Scientist: The surface this nanobody covers on EsaB, a type VII secretion accessory factor from Staphylococcus aureus, spans a helix and neighbouring strands and loops.

The target is: MNQHVKVTFDFTNYNYGTYDLAVPAYLPIKNLIALVLDSLDISIFDVNTQIKVMTKGQLLVENDRLIDYQIADGDILKLL

The starting binder is: QVQLVESGGGMVQPGGSLRLSCAASGFTFSSYIMSWVRRAPGKGPEWVSYILRSRDSRIYADSVKGRFTISRDNAKNTLYLQMNSLKPEDTALYYCARYNIFSEYGFDYWGQGTQVTVSS

Colleague: The structures and binding effects are computed, not measured, and may be mistaken. Numbering is sequential along each chain, without an antibody scheme.

Scientist: Binder Tyr105 grazes target Asn2 and His4, and Phe107 grazes Asn2 and Tyr26. True or false: swapping Tyr105 to His and Phe107 to Trp costs binding.

Colleague: False; predicted binding is retained. Trp107 rests against target Asn2 and His4, apparently adding little. The start remains our reference.

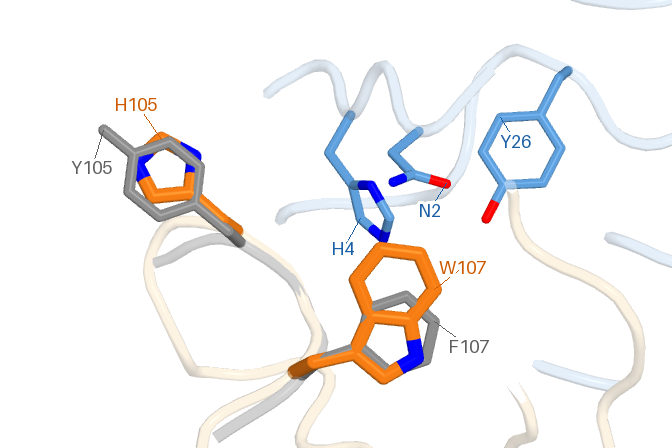
Phe107 to Trp and Tyr105 to His, old side chains gray and new orange, with target Asn2, His4 and Tyr26 in blue. Each close-up shows one of several predicted models, with close polar atoms joined by dashes; the description keeps to bonds found in a majority of the models.

Scientist: Ile33, in CDR1, lies against the target helix at Leu35, Asp38 and Ser39, while binder Gly106 skims His4. Would Ile33 to Phe with Gly106 to Ser bind any differently?

Colleague: Yes, far more weakly, by prediction. No reliable binding arrangement emerges. The ring may be too bulky, but either swap could be responsible.

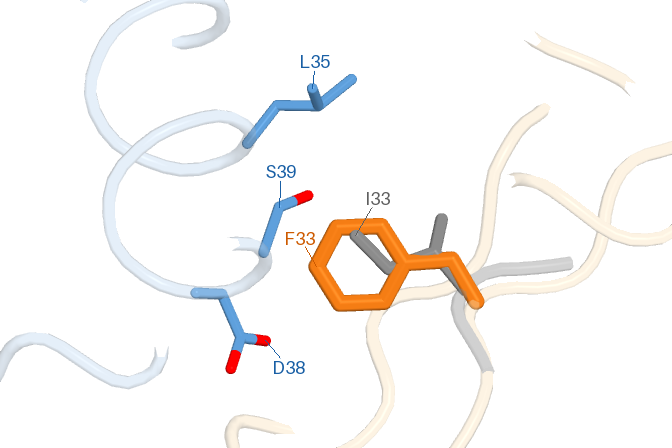
Ile33 to Phe, with target Leu35, Asp38 and Ser39.

Scientist: In CDR2, Leu52 touches target Ala34, Leu35 and Asp38, and Arg53 forms salt bridges with Asp38 and Asp41. Is binding preserved, improved or reduced after Leu52 to Asn and Arg53 to Tyr?

Colleague: Preserved, as modelled. Both new residues only brush Asp38, but the binder shifts and its framework gains contact with target Gln3 and Tyr26, perhaps compensating.

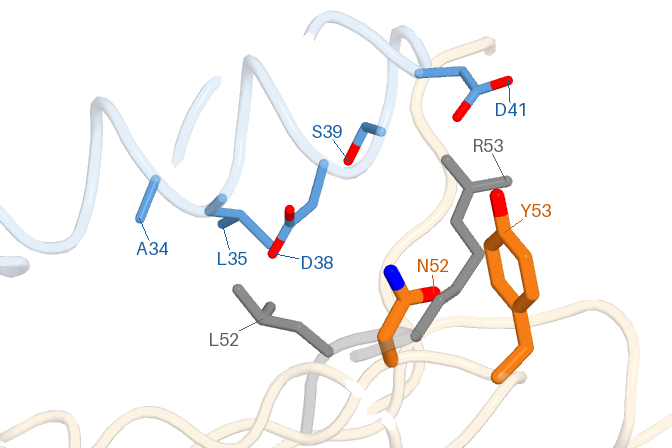
Arg53 to Tyr and Leu52 to Asn, with target Ala34, Leu35, Asp38 and Asp41.

Scientist: Tyr99, in CDR3, shares target Leu35 with Ile33. Weaker or stronger: the mutant with Ile33 to Val and Tyr99 to Met?

Colleague: Predicted weaker. Both still touch Leu35, but the shorter valine misses Asp38 and Ser39, and binder Trp47 and Tyr50 lose target Tyr26. Either loss might matter.

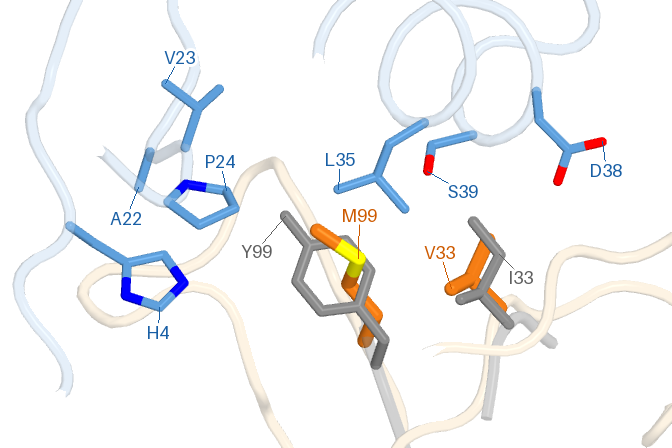
Tyr99 to Met and Ile33 to Val, with target residues including Leu35, Asp38 and Ser39.

Scientist: Take Leu52, on the target helix, and Tyr105, near target His4. Do Leu52 to Tyr and Tyr105 to Gln make a better or worse binder?

Colleague: Neither; computed binding stays comparable. Tyr52 hydrogen-bonds to target Asn31's backbone, and Gln105's backbone to His4. Binder Arg53 loses its Asp38 salt bridge, possibly offsetting those gains.

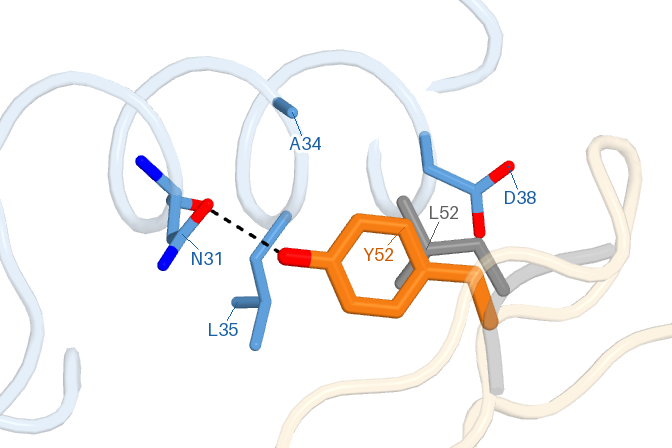
Leu52 to Tyr, with target Asn31, Ala34, Leu35 and Asp38.

Scientist: Ile33 and Leu52 both touch target Leu35 and Asp38. True or false: Ile33 to Val with Leu52 to Phe costs binding.

Colleague: True, a loss is predicted. Phe52 keeps leucine's contacts, while Val33 again reaches only Leu35. That suggests valine covers too little helix, though it isn't tested alone.

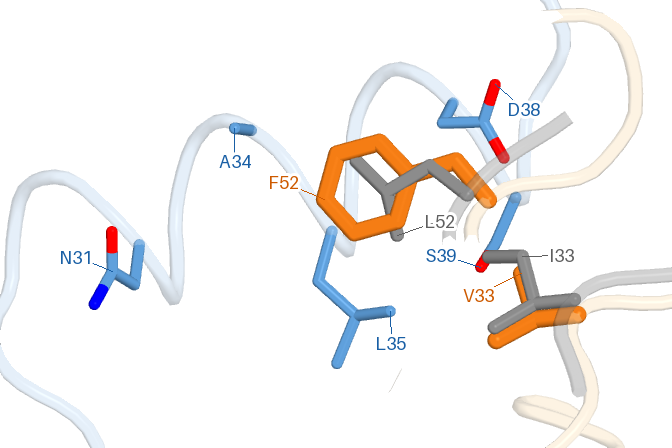
Leu52 to Phe and Ile33 to Val, with target Ala34, Leu35, Asp38 and Ser39.

Scientist: In CDR3, Tyr99 touches target Leu35, and Ile101 sits against Leu21, Val23, Val36 and Ser39. Would Tyr99 to Leu with Ile101 to Leu bind differently from the start?

Colleague: Yes, more strongly in the prediction, making this the best design so far. Leu99 keeps Leu35, while Leu101 loses Val23 and gains a backbone-to-backbone hydrogen bond with target Ala22. Either leucine might fit this largely hydrophobic patch better.

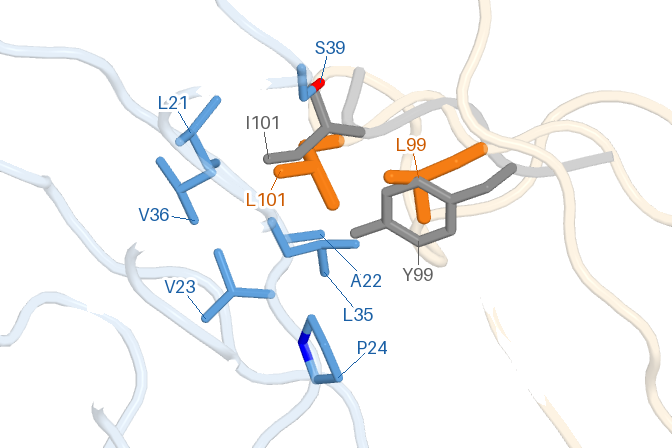
Ile101 to Leu and Tyr99 to Leu, with target Leu21, Ala22, Val23, Leu35 and Val36.

Scientist: Leu101 now touches target Leu21, Ala22, Val36 and Ser39. Is binding preserved, improved or reduced by returning Leu101 to Ile?

Colleague: Predicted binding is preserved. Isoleucine keeps those contacts, including the Ala22 bond, and adds target Leu40. This mutant differs from the start only by Leu99, so that swap probably explains the earlier gain. Both leucines carry forward.

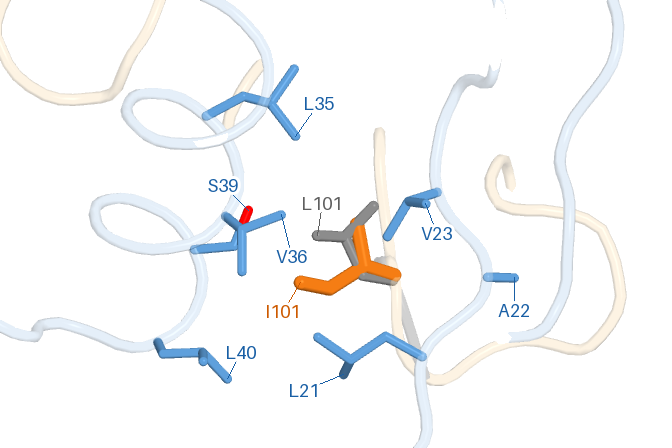
Leu101 to Ile, with target Leu21, Ala22, Val36, Ser39 and Leu40.

Scientist: In the best design so far, Tyr105's backbone hydrogen-bonds to target His4. Weaker or stronger with Tyr105 to His?

Colleague: Slightly stronger, as computed, so histidine is kept. It only skims target His4 and Ala22, while binder Phe107 settles against His4. The contacts don't clearly explain the gain.

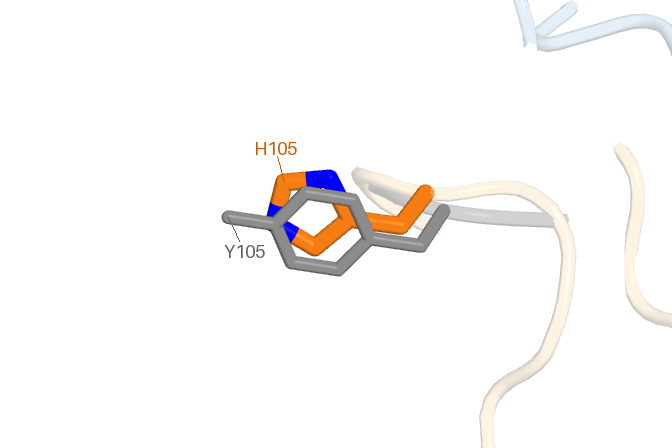
Tyr105 to His, with no target residue close enough to draw.

Scientist: Ile33 covers target Leu35, Asp38 and Ser39, and His105 has those light contacts. Do Ile33 to Thr and His105 to Tyr make a better or worse binder?

Colleague: A worse one, by prediction. Thr33 trades its packing for a hydrogen bond to Asp38, and Tyr105 regains its backbone bond to His4. Restoring tyrosine undoes only a slight gain, so lost helix packing probably contributes.

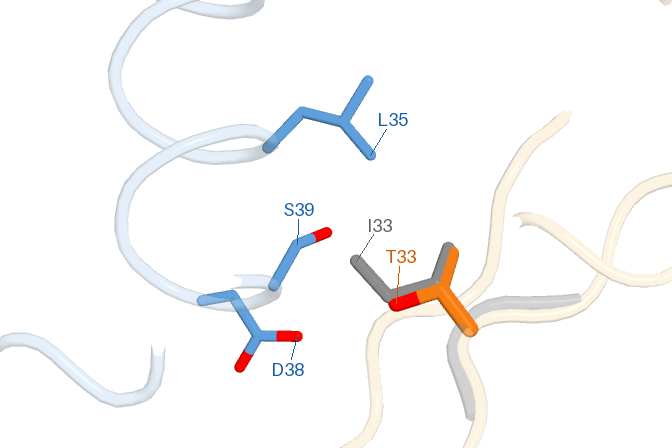
Ile33 to Thr, with target Leu35, Asp38 and Ser39.

Scientist: Leu101 reaches target Leu21, Val36 and Ser39, while His105 brushes His4 and Ala22. True or false: Leu101 to Val with His105 to Tyr costs binding.

Colleague: True, modelled binding drops. Val101 keeps the Ala22 bond but loses Val36, Tyr105 makes only light contact, and binder Glu104 loses its salt bridge to target Lys6. Either swap could contribute.

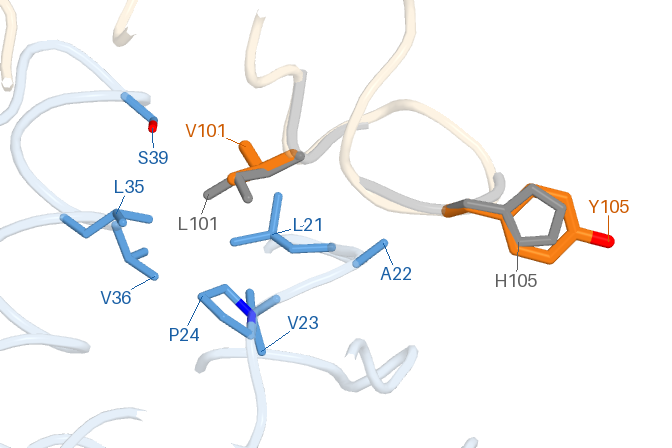
Leu101 to Val and His105 to Tyr, with target Leu21, Ala22, Val36 and Ser39.

Scientist: Would His105 to Ser alone, replacing the ring that grazes target His4 and Ala22, change binding?

Colleague: No, essentially no change is expected. Ser105's backbone bonds to His4, while binder Phe107 loses its contact there. The histidine ring seems dispensable, though it stays.

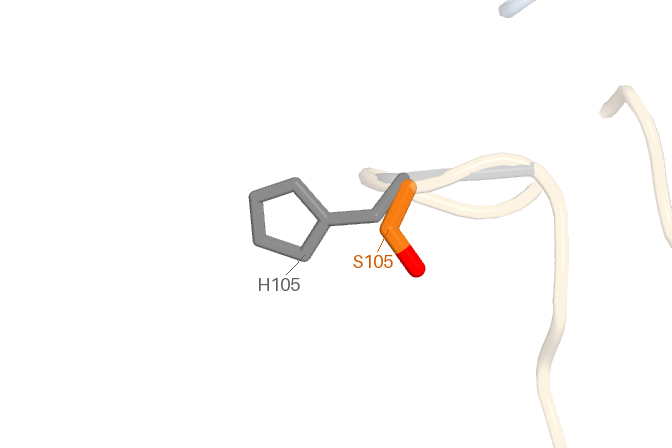
His105 to Ser, with no target residue close enough to draw.

Scientist: With Leu101 again on target Val36 and His105 near His4, is binding preserved, improved or reduced after Leu101 to Val and His105 to Gly?

Colleague: Preserved, in the prediction. Gly105 brushes His4, and the target's Val36 and Lys6 contacts disappear again. Those losses alone therefore can't explain the earlier drop, which may owe more to Tyr105. Neither swap is kept.

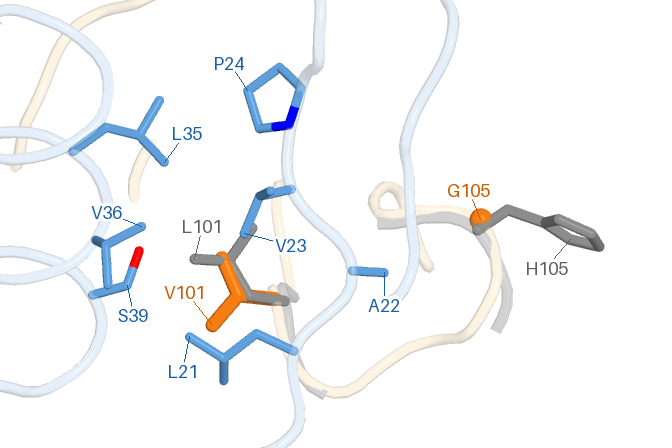
Leu101 to Val and His105 to Gly, with target Leu21, Ala22, Val36 and Ser39.

Scientist: In CDR2, Tyr50 lies against target Pro24, Tyr26, Leu27 and Leu35, hydrogen-bonding to Tyr26, and Arg53 pairs with Asp38 and Asp41. Weaker or stronger with Tyr50 to Phe and Arg53 to Lys?

Colleague: Predicted slightly stronger, and both carry forward. Phe50 keeps the packing without the hydrogen bond. Lys53 keeps the Asp41 salt bridge and the Asp38 hydrogen bonds, but not the Asp38 salt bridge. Binder Ile59 and Leu101 gain contact with Leu35, so closer hydrophobic packing may help, though neither swap can be credited alone.

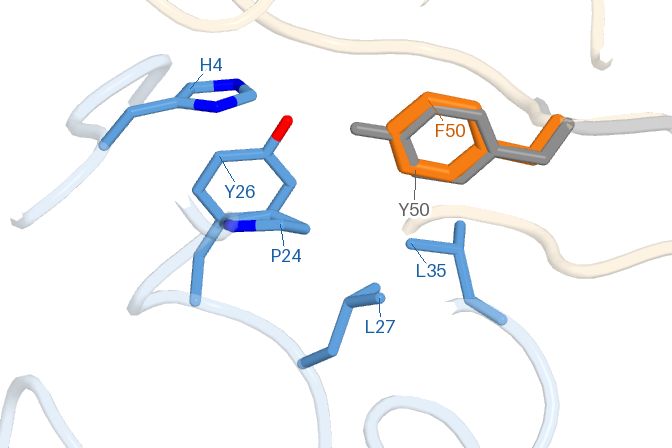
Tyr50 to Phe, with target Pro24, Tyr26, Leu27 and Leu35.

Scientist: Ser54, in CDR2, grazes target Asp38, and Leu101 now rests on Leu21, Leu35, Val36 and Ser39. Do Ser54 to Ala and Leu101 to Pro make a better or worse binder?

Colleague: Neither; expected binding is comparable, and neither swap is kept. Ala54's backbone bonds to Asp38. Pro101 loses Leu35 and Val36 but retains Leu21, Ser39 and the Ala22 backbone bond, which may suffice.

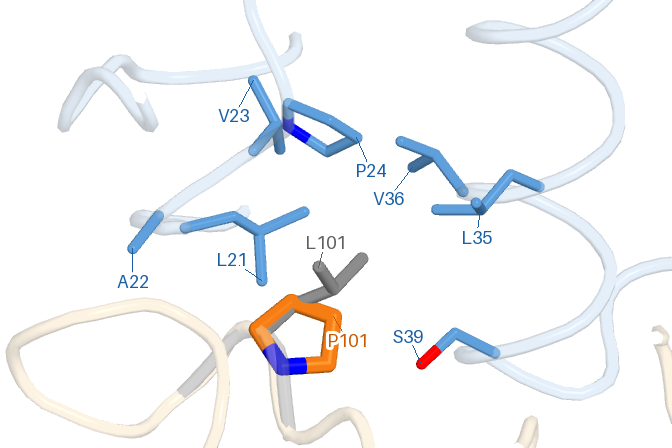
Leu101 to Pro, with target Leu21, Ala22, Leu35, Val36 and Ser39.

Scientist: Which design ranks best overall?

Colleague: The one with Phe50, Lys53, Leu99, Leu101 and His105, predicted to bind far better than the start, with a confidently modelled interface.

Its sequence is: QVQLVESGGGMVQPGGSLRLSCAASGFTFSSYIMSWVRRAPGKGPEWVSFILKSRDSRIYADSVKGRFTISRDNAKNTLYLQMNSLKPEDTALYYCARLNLFSEHGFDYWGQGTQVTVSS

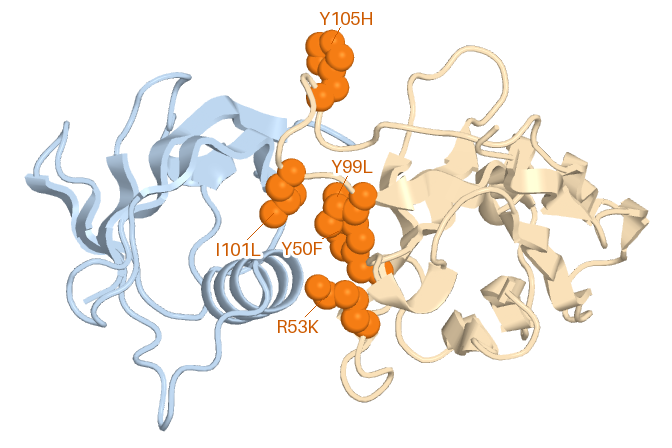
The final complex, target pale blue and binder pale orange, with side chains that differ from the start as orange spheres.

Scientist: What does this target want from a binder?

Colleague: The predictions favor hydrophobic coverage around target Leu35, from binder Ile33, Leu99 and an aromatic ring at 50. Binder Trp47 covers target Tyr26 and Leu27, while Phe102 and a nonpolar residue at 101, leucine or isoleucine alike, cover Leu21. Binder Lys53, Asp62 and Glu104 pair with target Asp41, Arg65 and Lys6, although the salt bridges from 53 and 104 appear dispensable.

Binder positions 52 and 105 tolerate variety. The predictions disfavor tyrosine at 99 and, slightly, at 105. They also caution against making Ile33 bulkier, shorter or polar: every such mutant ranks lower, though each carries a second swap.